# Designing a minibinder against a DUF86 protein

The target is a DUF86 domain-containing protein from Cyanophyceae.

Target sequence: MNQHAEEIYKGLVKSGAIGSLKRDILLEAAVDVDYIVHIYSRIKTFSFEATSHTVDLTFQVVKDLCTKGLCNYAMWGDGPDSIERLQIADSQLYREISDYESLIFNRFLVTTELGDQWVLRYQTMIKEL

Starting binder: SELEKMKKDLETSDHPYALIKSIIEDLKIDDEEIKKEAEDIKENYKDDEEKMKELIWELIKKIMKNPEYRRRHKVMQKAFAEL

In silico complex, binder last:
Amino acid sequence: MNQHAEEIYKGLVKSGAIGSLKRDILLEAAVDVDYIVHIYSRIKTFSFEATSHTVDLTFQVVKDLCTKGLCNYAMWGDGPDSIERLQIADSQLYREISDYESLIFNRFLVTTELGDQWVLRYQTMIKEL
Amino acid sequence: SELEKMKKDLETSDHPYALIKSIIEDLKIDDEEIKKEAEDIKENYKDDEEKMKELIWELIKKIMKNPEYRRRHKVMQKAFAEL
Repeated sequence: MNQHAEEIYKGLVKSGAIGSLKRDILLEAAVDVDYIVHIYSRIKTFSFEATSHTVDLTFQVVKDLCTKGLCNYAMWGDGPDSIERLQIADSQLYREISDYESLIFNRFLVTTELGDQWVLRYQTMIKEL
Repeated sequence: SELEKMKKDLETSDHPYALIKSIIEDLKIDDEEIKKEAEDIKENYKDDEEKMKELIWELIKKIMKNPEYRRRHKVMQKAFAEL
């Protein structure tokens, strides 16, 4: 990720926008998959600067969730409703996000067991509100 | 302090509207006056970032006067630390 995109990402983290986005991704991916095009579209609306760097920001969010073991990057498998969880290099992930329209609705995030546990803890905490 | 940190984050933010929108959403604020104030600040001061920050800070202070919103903010900070 280039240095300018990294600075934008850090600013969005400080504002709380990235935390809110990650929560929303996890809530969606735990119930149903969360498509890369949907995540890309949400990031695109954060600010004018975010629009200019949407690919880099989407890559960073997806990478962070996957590296932390909360989500897997995935595609549809051969059977009905089957999911194939992917393990691909960062360079390939970046290329696929850059070209997301060619893979539209066939690349998404899905929760891991750890991601499901985070969602359960979150839902418990918000019930106490 | 928590207010001092919030003020610092706002003052250094390149995304002041994203910041207040996240607070409103994350704290599950259902007060329609607060939500309207945030939208009015965006619409009326979109070309004056420093004035926008001043008004958002006043709105944050108004929000944080409510002890329930302070409690929610603390819970939310704990949840997001894992992300």

Every structure here is computed, as is every verdict on whether an edit strengthens, weakens or preserves binding; nothing is measured.

## Step 1: A79F and L83Q

Binder Ala79 only grazes target Trp118, Tyr122 and Met125. Binder Leu83 lies against target Lys22, Arg23 and Trp118, its backbone hydrogen-bonding to target Lys22 and Lys68. Does this variant hold the target more tightly?

Prediction: Seemingly yes, by a wide margin, and it becomes the running best. Phe79 settles against target Trp118, Arg121, Tyr122 and Met125, while Gln83 merely brushes Trp118. The ring plausibly covers a greasy patch that alanine leaves exposed, though the edits are not tested separately.

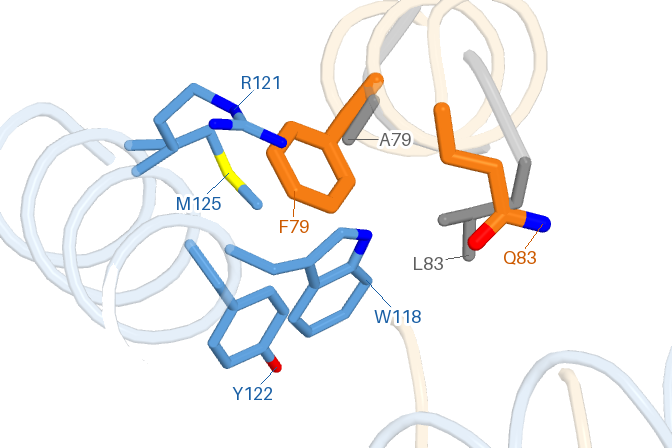
A79F and L83Q near target Trp118, Arg121, Tyr122 and Met125, with old side chains gray, new ones orange and target residues blue. These views use one predicted model apiece and draw its polar contacts as dashes; the text counts only contacts that most of the models share.

## Step 2: T12S, D26R, V75R and F80Y

Binder Thr12 hydrogen-bonds to target Lys14, and binder Asp26 pairs with target Ser20 and Arg23. Binder Val75 touches target Met125 and Leu129, and binder Phe80 touches target Trp118. Do these edits impair binding?

Prediction: Yes, severely; no reliable pose emerges. Turning a salt bridge into facing positive charges could hurt, as could charging a hydrophobic contact.

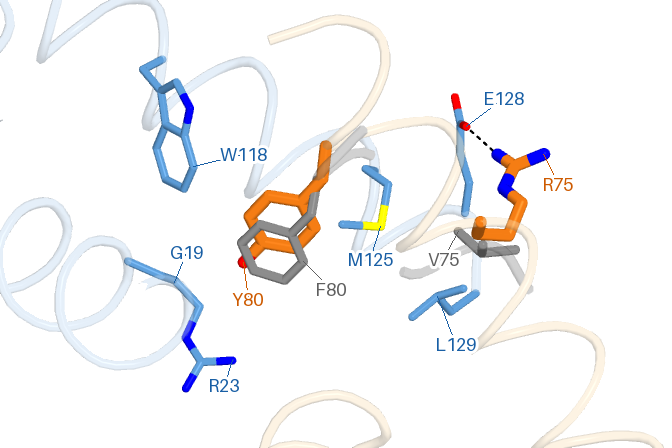
V75R and F80Y near target Arg23, Trp118, Met125 and Leu129.

## Step 3: H15P, A18G, L19I and K46Q

Binder His15 meets target Gly11 and Leu12 and hydrogen-bonds to target Ser47. Binder Ala18 skims the surface nearby, while binder Leu19 and Lys46 rest on target Ser15 and Phe48, respectively. Is this version a better binder than the running best?

Prediction: No, it is much poorer. Pro15 lies against target Phe46 and Ser47 without the hydrogen bond, Ile19 adds a backbone bond to target Ser15, and Gln46 loses contact. Gly18 may also destabilize its helix.

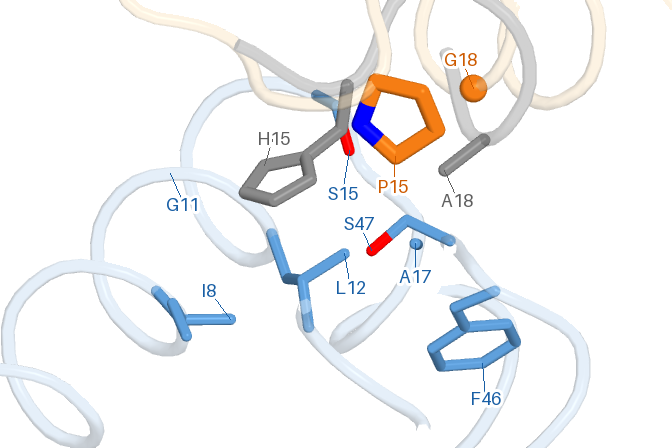
H15P and A18G near target Gly11, Leu12, Ser15, Phe46 and Ser47.

## Step 4: S22N

Binder Ser22 nestles against target Gly16, hydrogen-bonding to its backbone and to target Ser20. Is the binder improved by S22N?

Prediction: It appears not; binding worsens sharply, with no dependable pose. Asparagine can also hydrogen-bond, so its extra bulk is the likelier problem this close to the target's backbone.

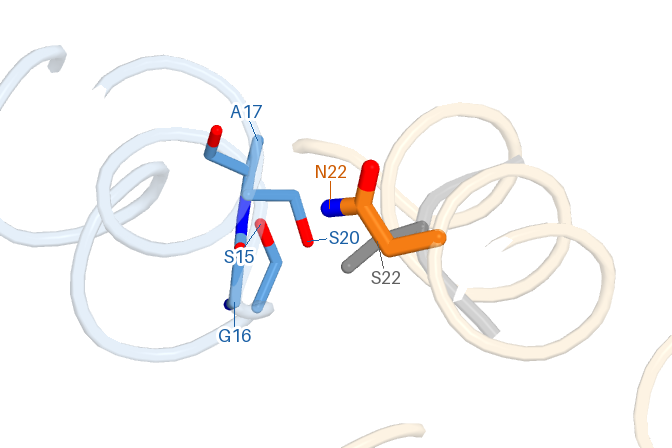
S22N near target Ser15, Gly16, Ala17 and Ser20.

## Step 5: A18I, K74R, V75Y and F79A

Binder Ala18 makes only glancing contacts, and binder Lys74 makes no steady ones. Binder Val75 and Phe79 cover the target patch around Met125. Does this variant retain less affinity than the running best?

Prediction: Yes, far less, and its placement is uncertain. Removing the Phe79 ring probably matters, but the starting binder docks with alanine there, so the other edits may share the blame.

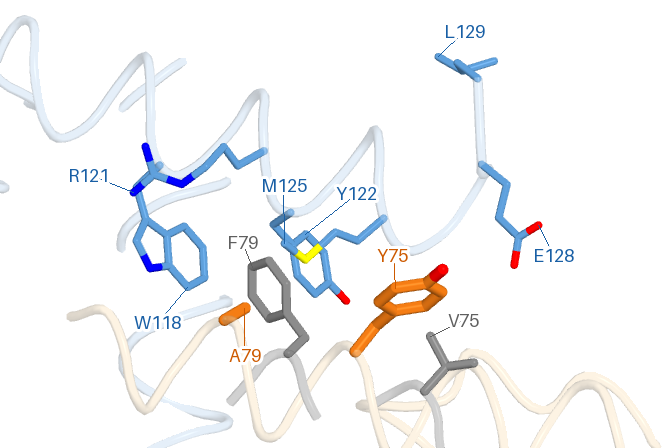
V75Y and F79A near target Trp118, Tyr122, Met125 and Leu129.

## Step 6: F79Y

Binder Phe79 sits among target Trp118, Arg121, Tyr122 and Met125. With a hydroxyl added, does the binder grip more tightly?

Prediction: Seemingly not; its grip loosens greatly. Tyr79 hydrogen-bonds to target Trp118 and keeps most of the packing, but no longer leans on target Arg121. The contacts hardly explain so large a loss; perhaps the patch accommodates a polar group poorly.

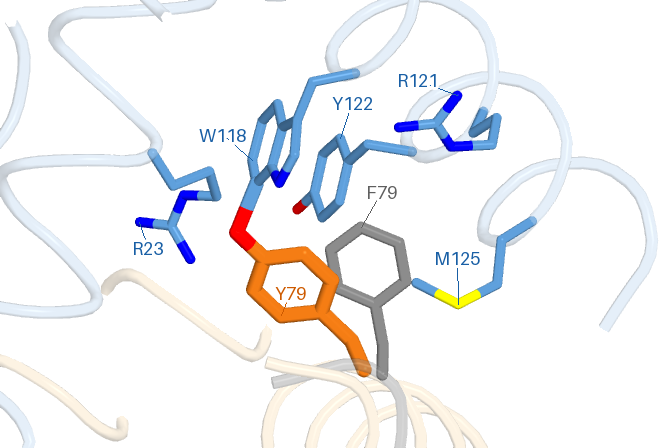
F79Y near target Trp118, Arg121, Tyr122 and Met125.

## Step 7: D14Y, L19H, S22Y and M76F

Binder Asp14 has no steady partner. Binder Leu19 touches target Ser15, binder Ser22 bonds to target Gly16 and Ser20, and binder Met76 touches target Met125. Do these aromatic replacements impair binding?

Prediction: Yes, heavily, leaving no convincing pose. Tyr22 is a suspect, since even asparagine fares badly there.

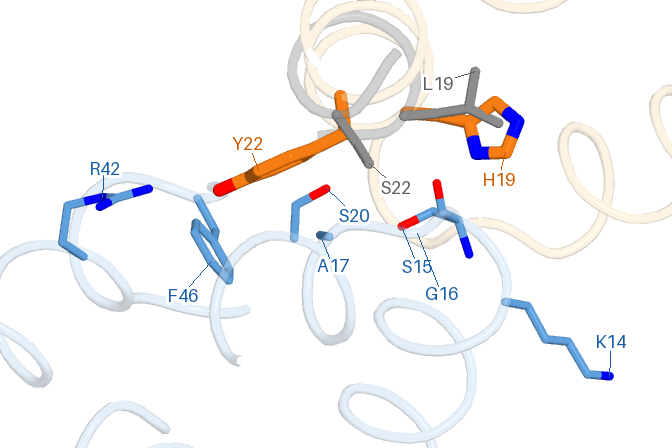
S22Y and L19H near target Ser15, Gly16, Ala17 and Ser20.

## Step 8: R72E

Binder Arg72 lies against Leu129, the last residue of the target chain. Is the R72E version the better binder?

Prediction: No, it is far poorer and finds no settled pose. Glutamate offers less nonpolar chain for packing, and it may be repelled by target Glu128 and the terminal carboxylate.

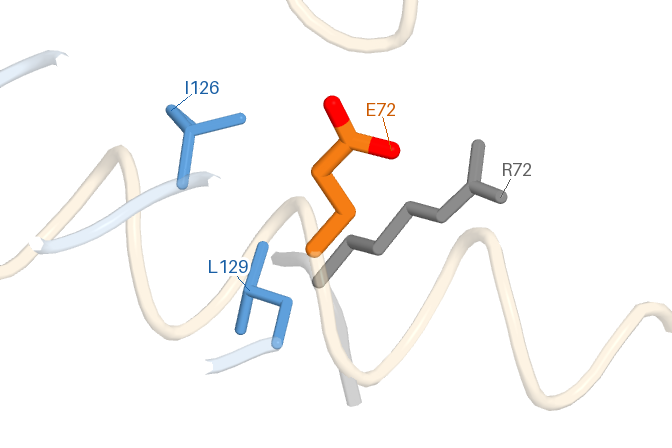
R72E near target Ile126 and Leu129.

## Step 9: E25S

Binder Glu25 forms a salt bridge with target Arg42 but also sits near target Asp24. Is the binder improved by E25S?

Prediction: It appears so, and this becomes the running best. Ser25 hydrogen-bonds to target Arg23. That bond, with relief from the neighboring negative charge, seemingly outweighs the lost salt bridge.

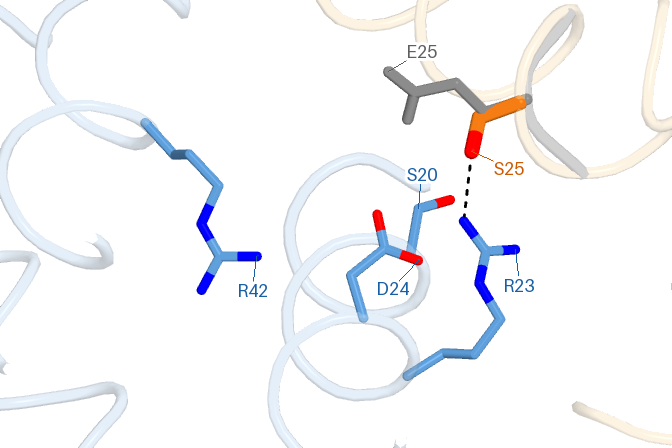
E25S near target Arg23, Asp24 and Arg42.

## Step 10: L19M

Binder Leu19 rests on target Ser15. Does the L19M variant retain less affinity than the running best?

Prediction: No, it holds more, and the edit is kept. Met19 touches the same serine, while binder Arg71 eases away from target Leu129. The contacts do not explain the gain, although a flexible, unbranched chain may fit more comfortably.

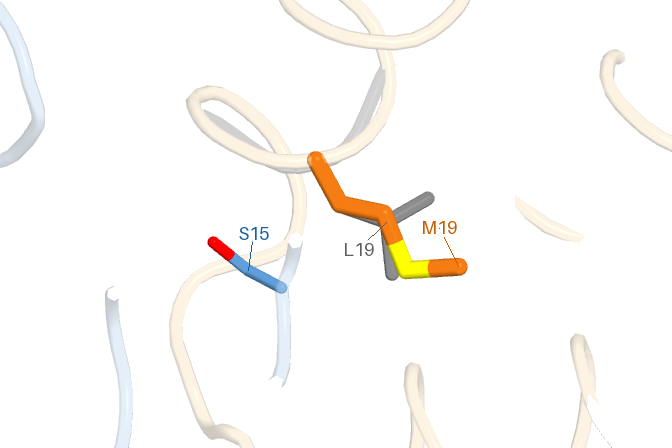
L19M beside target Ser15.

## Step 11: A18Q, S25M, K28E and R71Q

Binder Ala18 now touches target Phe46, and binder Ser25 bonds to target Arg23. Binder Lys28 meets target Ile126, while binder Arg71 grazes target Glu128 and Leu129. Does this variant hold on more tightly?

Prediction: Seemingly not; its grip is far looser and its pose unresolved. Methionine cannot supply serine's hydroxyl, and the edits at 28 and 71 remove positive charge near the target's acidic end. Either could contribute.

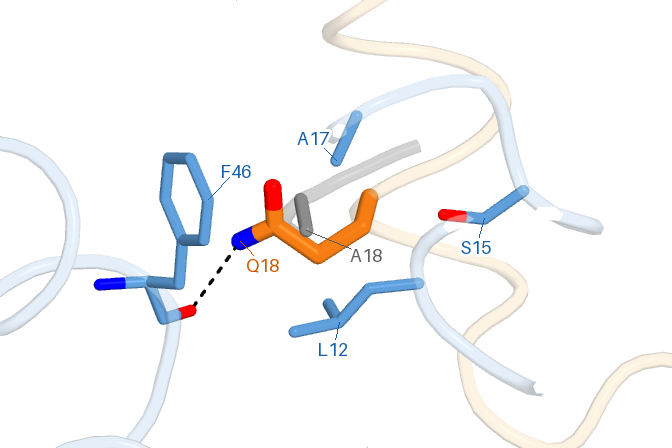
A18Q near target Leu12, Ser15, Ala17 and Phe46.

## Step 12: H15W, R72Y, M76Y and F79L

Binder His15 contacts target Gly11, Leu12 and Ser47, and binder Arg72 contacts target Leu129. Binder Met76 and Phe79 share target Tyr122 and Met125. Do these edits impair binding?

Prediction: Yes, badly; no trustworthy complex forms. The new rings may crowd the interface while leucine underfills the site at 79, but the effects cannot be separated.

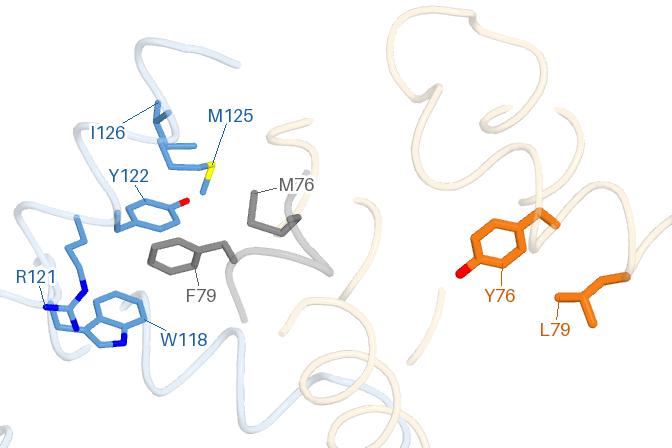
F79L and M76Y near target Trp118, Tyr122, Met125 and Ile126.

## Step 13: K42Y and F80K

Binder Lys42 has no steady target contact, while binder Phe80 leans on target Arg23 and Trp118. Does this version bind better than the running best?

Prediction: No, much worse. Tyr42 only brushes target Phe48. Lys80 reaches target Gly19 and hydrogen-bonds to the target's Gly16 backbone and Ser20, while binder Ser22 loses those same bonds. The lysine may be displacing the serine, but Tyr42 could also be responsible.

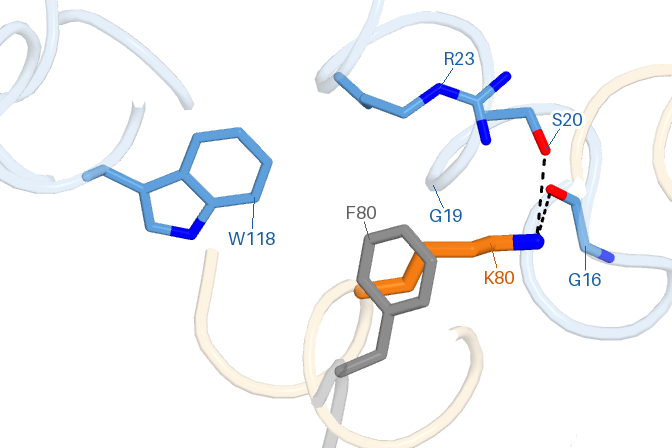
F80K near target Gly16, Gly19, Ser20, Arg23 and Trp118.

## Step 14: M76E and F80K

Binder Met76 lies on target Tyr122 and Met125, and binder Phe80 on target Arg23 and Trp118. Is the binder improved by this pair?

Prediction: It appears not; binding is about the same, and the running best stays. Glu76 forms a salt bridge with target Arg23 and a hydrogen bond to target Tyr122. Lys80 again bonds to target Gly16 and Ser20. These gains may just balance the lost hydrophobic packing.

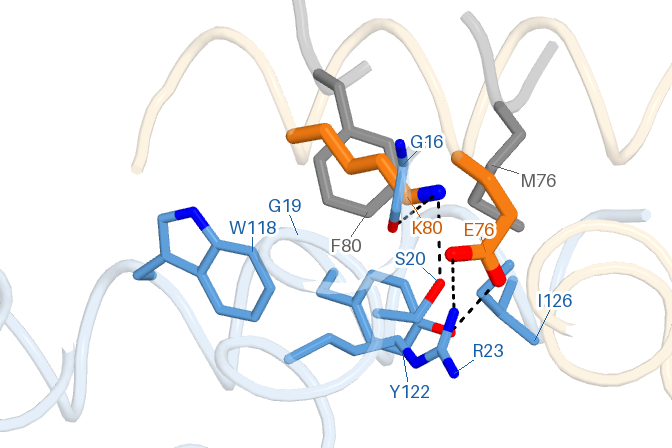
M76E and F80K near target Gly16, Ser20, Arg23 and Tyr122.

## Step 15: M76E

Here binder Met76, on target Tyr122 and Met125, is replaced alone. Does this variant retain less affinity than the running best?

Prediction: Yes, it retains less. Glu76 makes the same polar bonds, but packing on target Met125 is lost, and binder Phe80 leaves target Trp118. Nonpolar coverage seems worth more here than a salt bridge. Comparison with step 14 suggests that F80K helps, at least alongside Glu76.

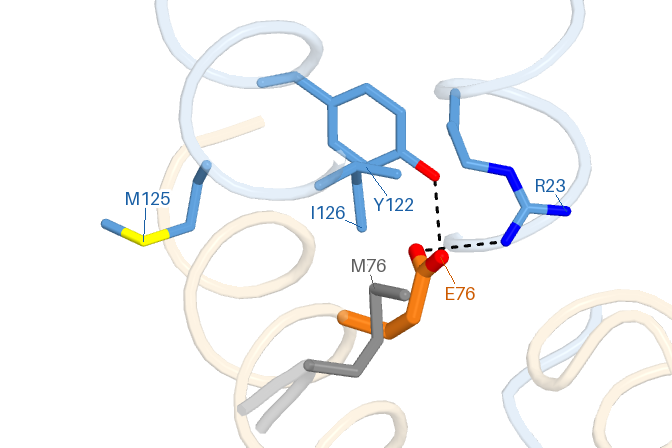
M76E near target Arg23, Tyr122, Met125 and Ile126.

## Step 16: D9Q, D14N, F80K and Q83L

Binder Asp9 scarcely reaches target Lys14, and binder Asp14 has no steady partner. Binder Phe80 touches target Arg23 and Trp118, while binder Gln83 touches Trp118 and bonds to target Arg121. Does this variant hold on more tightly?

Prediction: Seemingly yes, and all four edits enter the running best. Gln9 hydrogen-bonds to the backbone of target Lys14 and Ser15, and Lys80 to target Gly16 and Ser20; Asn14 stays unengaged. The restored Leu83 fits against target Lys22, Arg23, Leu26 and Trp118, its backbone bonding to target Lys22 and Lys68. Binder Glu82 also regains its salt bridge with target Arg121. The benefit may well be shared.

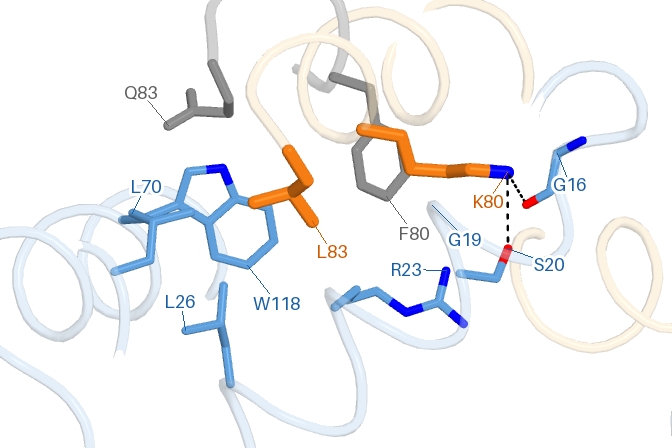
Q83L and F80K near target Gly16, Ser20, Arg23, Leu26 and Trp118.

## Step 17: S25E and D26N

Binder Ser25 hydrogen-bonds to target Arg23, while binder Asp26 forms a salt bridge with it and bonds to target Ser20. Does this pair of edits impair binding?

Prediction: Yes, greatly, and the pose shifts. Glu25 finds no steady partner, and Asn26 only skims target Arg23 and Leu129. Moving the negative charge one position along apparently dismantles the hold on the arginine.

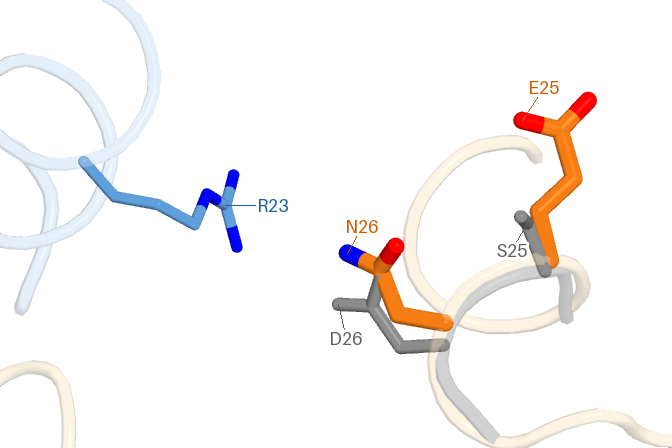
S25E and D26N near target Arg23.

## Step 18: H15I and F79Y

Binder His15 rests on target Gly11 and Leu12, and binder Phe79 on the patch around target Trp118. Is this version the better binder?

Prediction: No, it is poorer. Ile15 meets target Leu12, Ser47 and Ala50. Tyr79 keeps a backbone bond to target Trp118 but stops packing against it. This fits step 6, though Ile15's share is unknown.

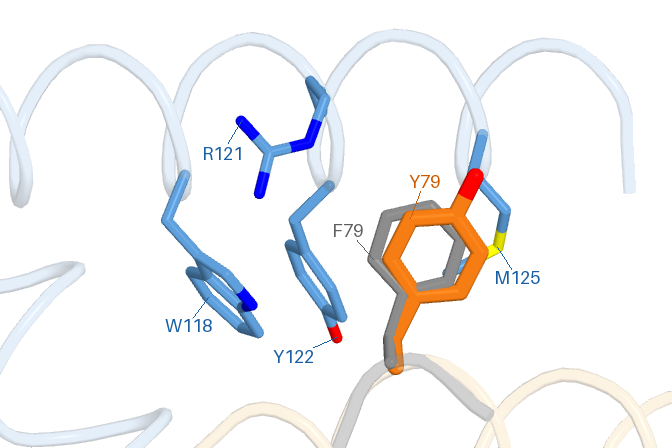
F79Y near target Trp118, Arg121, Tyr122 and Met125.

## Step 19: Q9H and S22H

Binder Gln9 bonds to the backbone of target Lys14 and Ser15. Binder Ser22 now only grazes the target around Gly16. Is the binder improved by these histidines?

Prediction: It appears not; binding worsens considerably. His9 loses the backbone bonds. His22 presses against target Gly16, Ala17 and Ser20, bonding to the last, but binder Ser13 and Ser25 lose their holds. A larger residue at 22 may push its neighbors away despite making more contact itself.

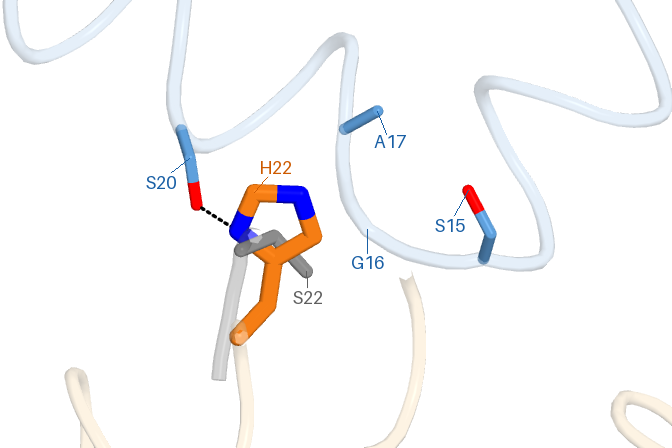
S22H near target Ser15, Gly16, Ala17 and Ser20.

## What this target wants from a binder

The overall best comes from step 16 and is predicted to bind far better than the starting binder, with a confidently modelled interface. It carries D9Q, D14N, L19M, E25S, A79F and F80K, with Leu83 restored.

Final binder: SELEKMKKQLETSNHPYAMIKSIISDLKIDDEEIKKEAEDIKENYKDDEEKMKELIWELIKKIMKNPEYRRRHKVMQKFKAEL

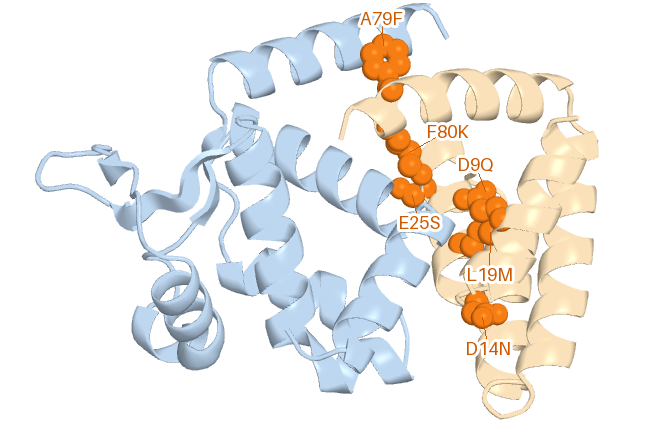
The final complex, with the target pale blue, the binder pale orange and side chains that differ from the start as orange spheres.

The predictions favor nonpolar coverage of target Trp118, Tyr122 and Met125, with phenylalanine at binder position 79, flanked by Val75 and Met76. Binder Leu83 extends this surface toward target Leu26, and binder Glu82 pairs with target Arg121.

Around target Arg23, they favor a small hydroxyl at binder position 25 and an acid at 26. Along target Lys14 to Ser20, they favor flexible side chains: binder Met19 for packing, and binder Gln9 and Lys80 for backbone hydrogen bonds, although those two are supported only in combination with other edits.

They disfavor enlarging binder Ser22, adding a hydroxyl to binder Phe79, and placing glutamate at binder position 25, 72 or 76. A new hydrogen bond or salt bridge is not enough to raise predicted affinity, so weigh each against the fit it may disturb.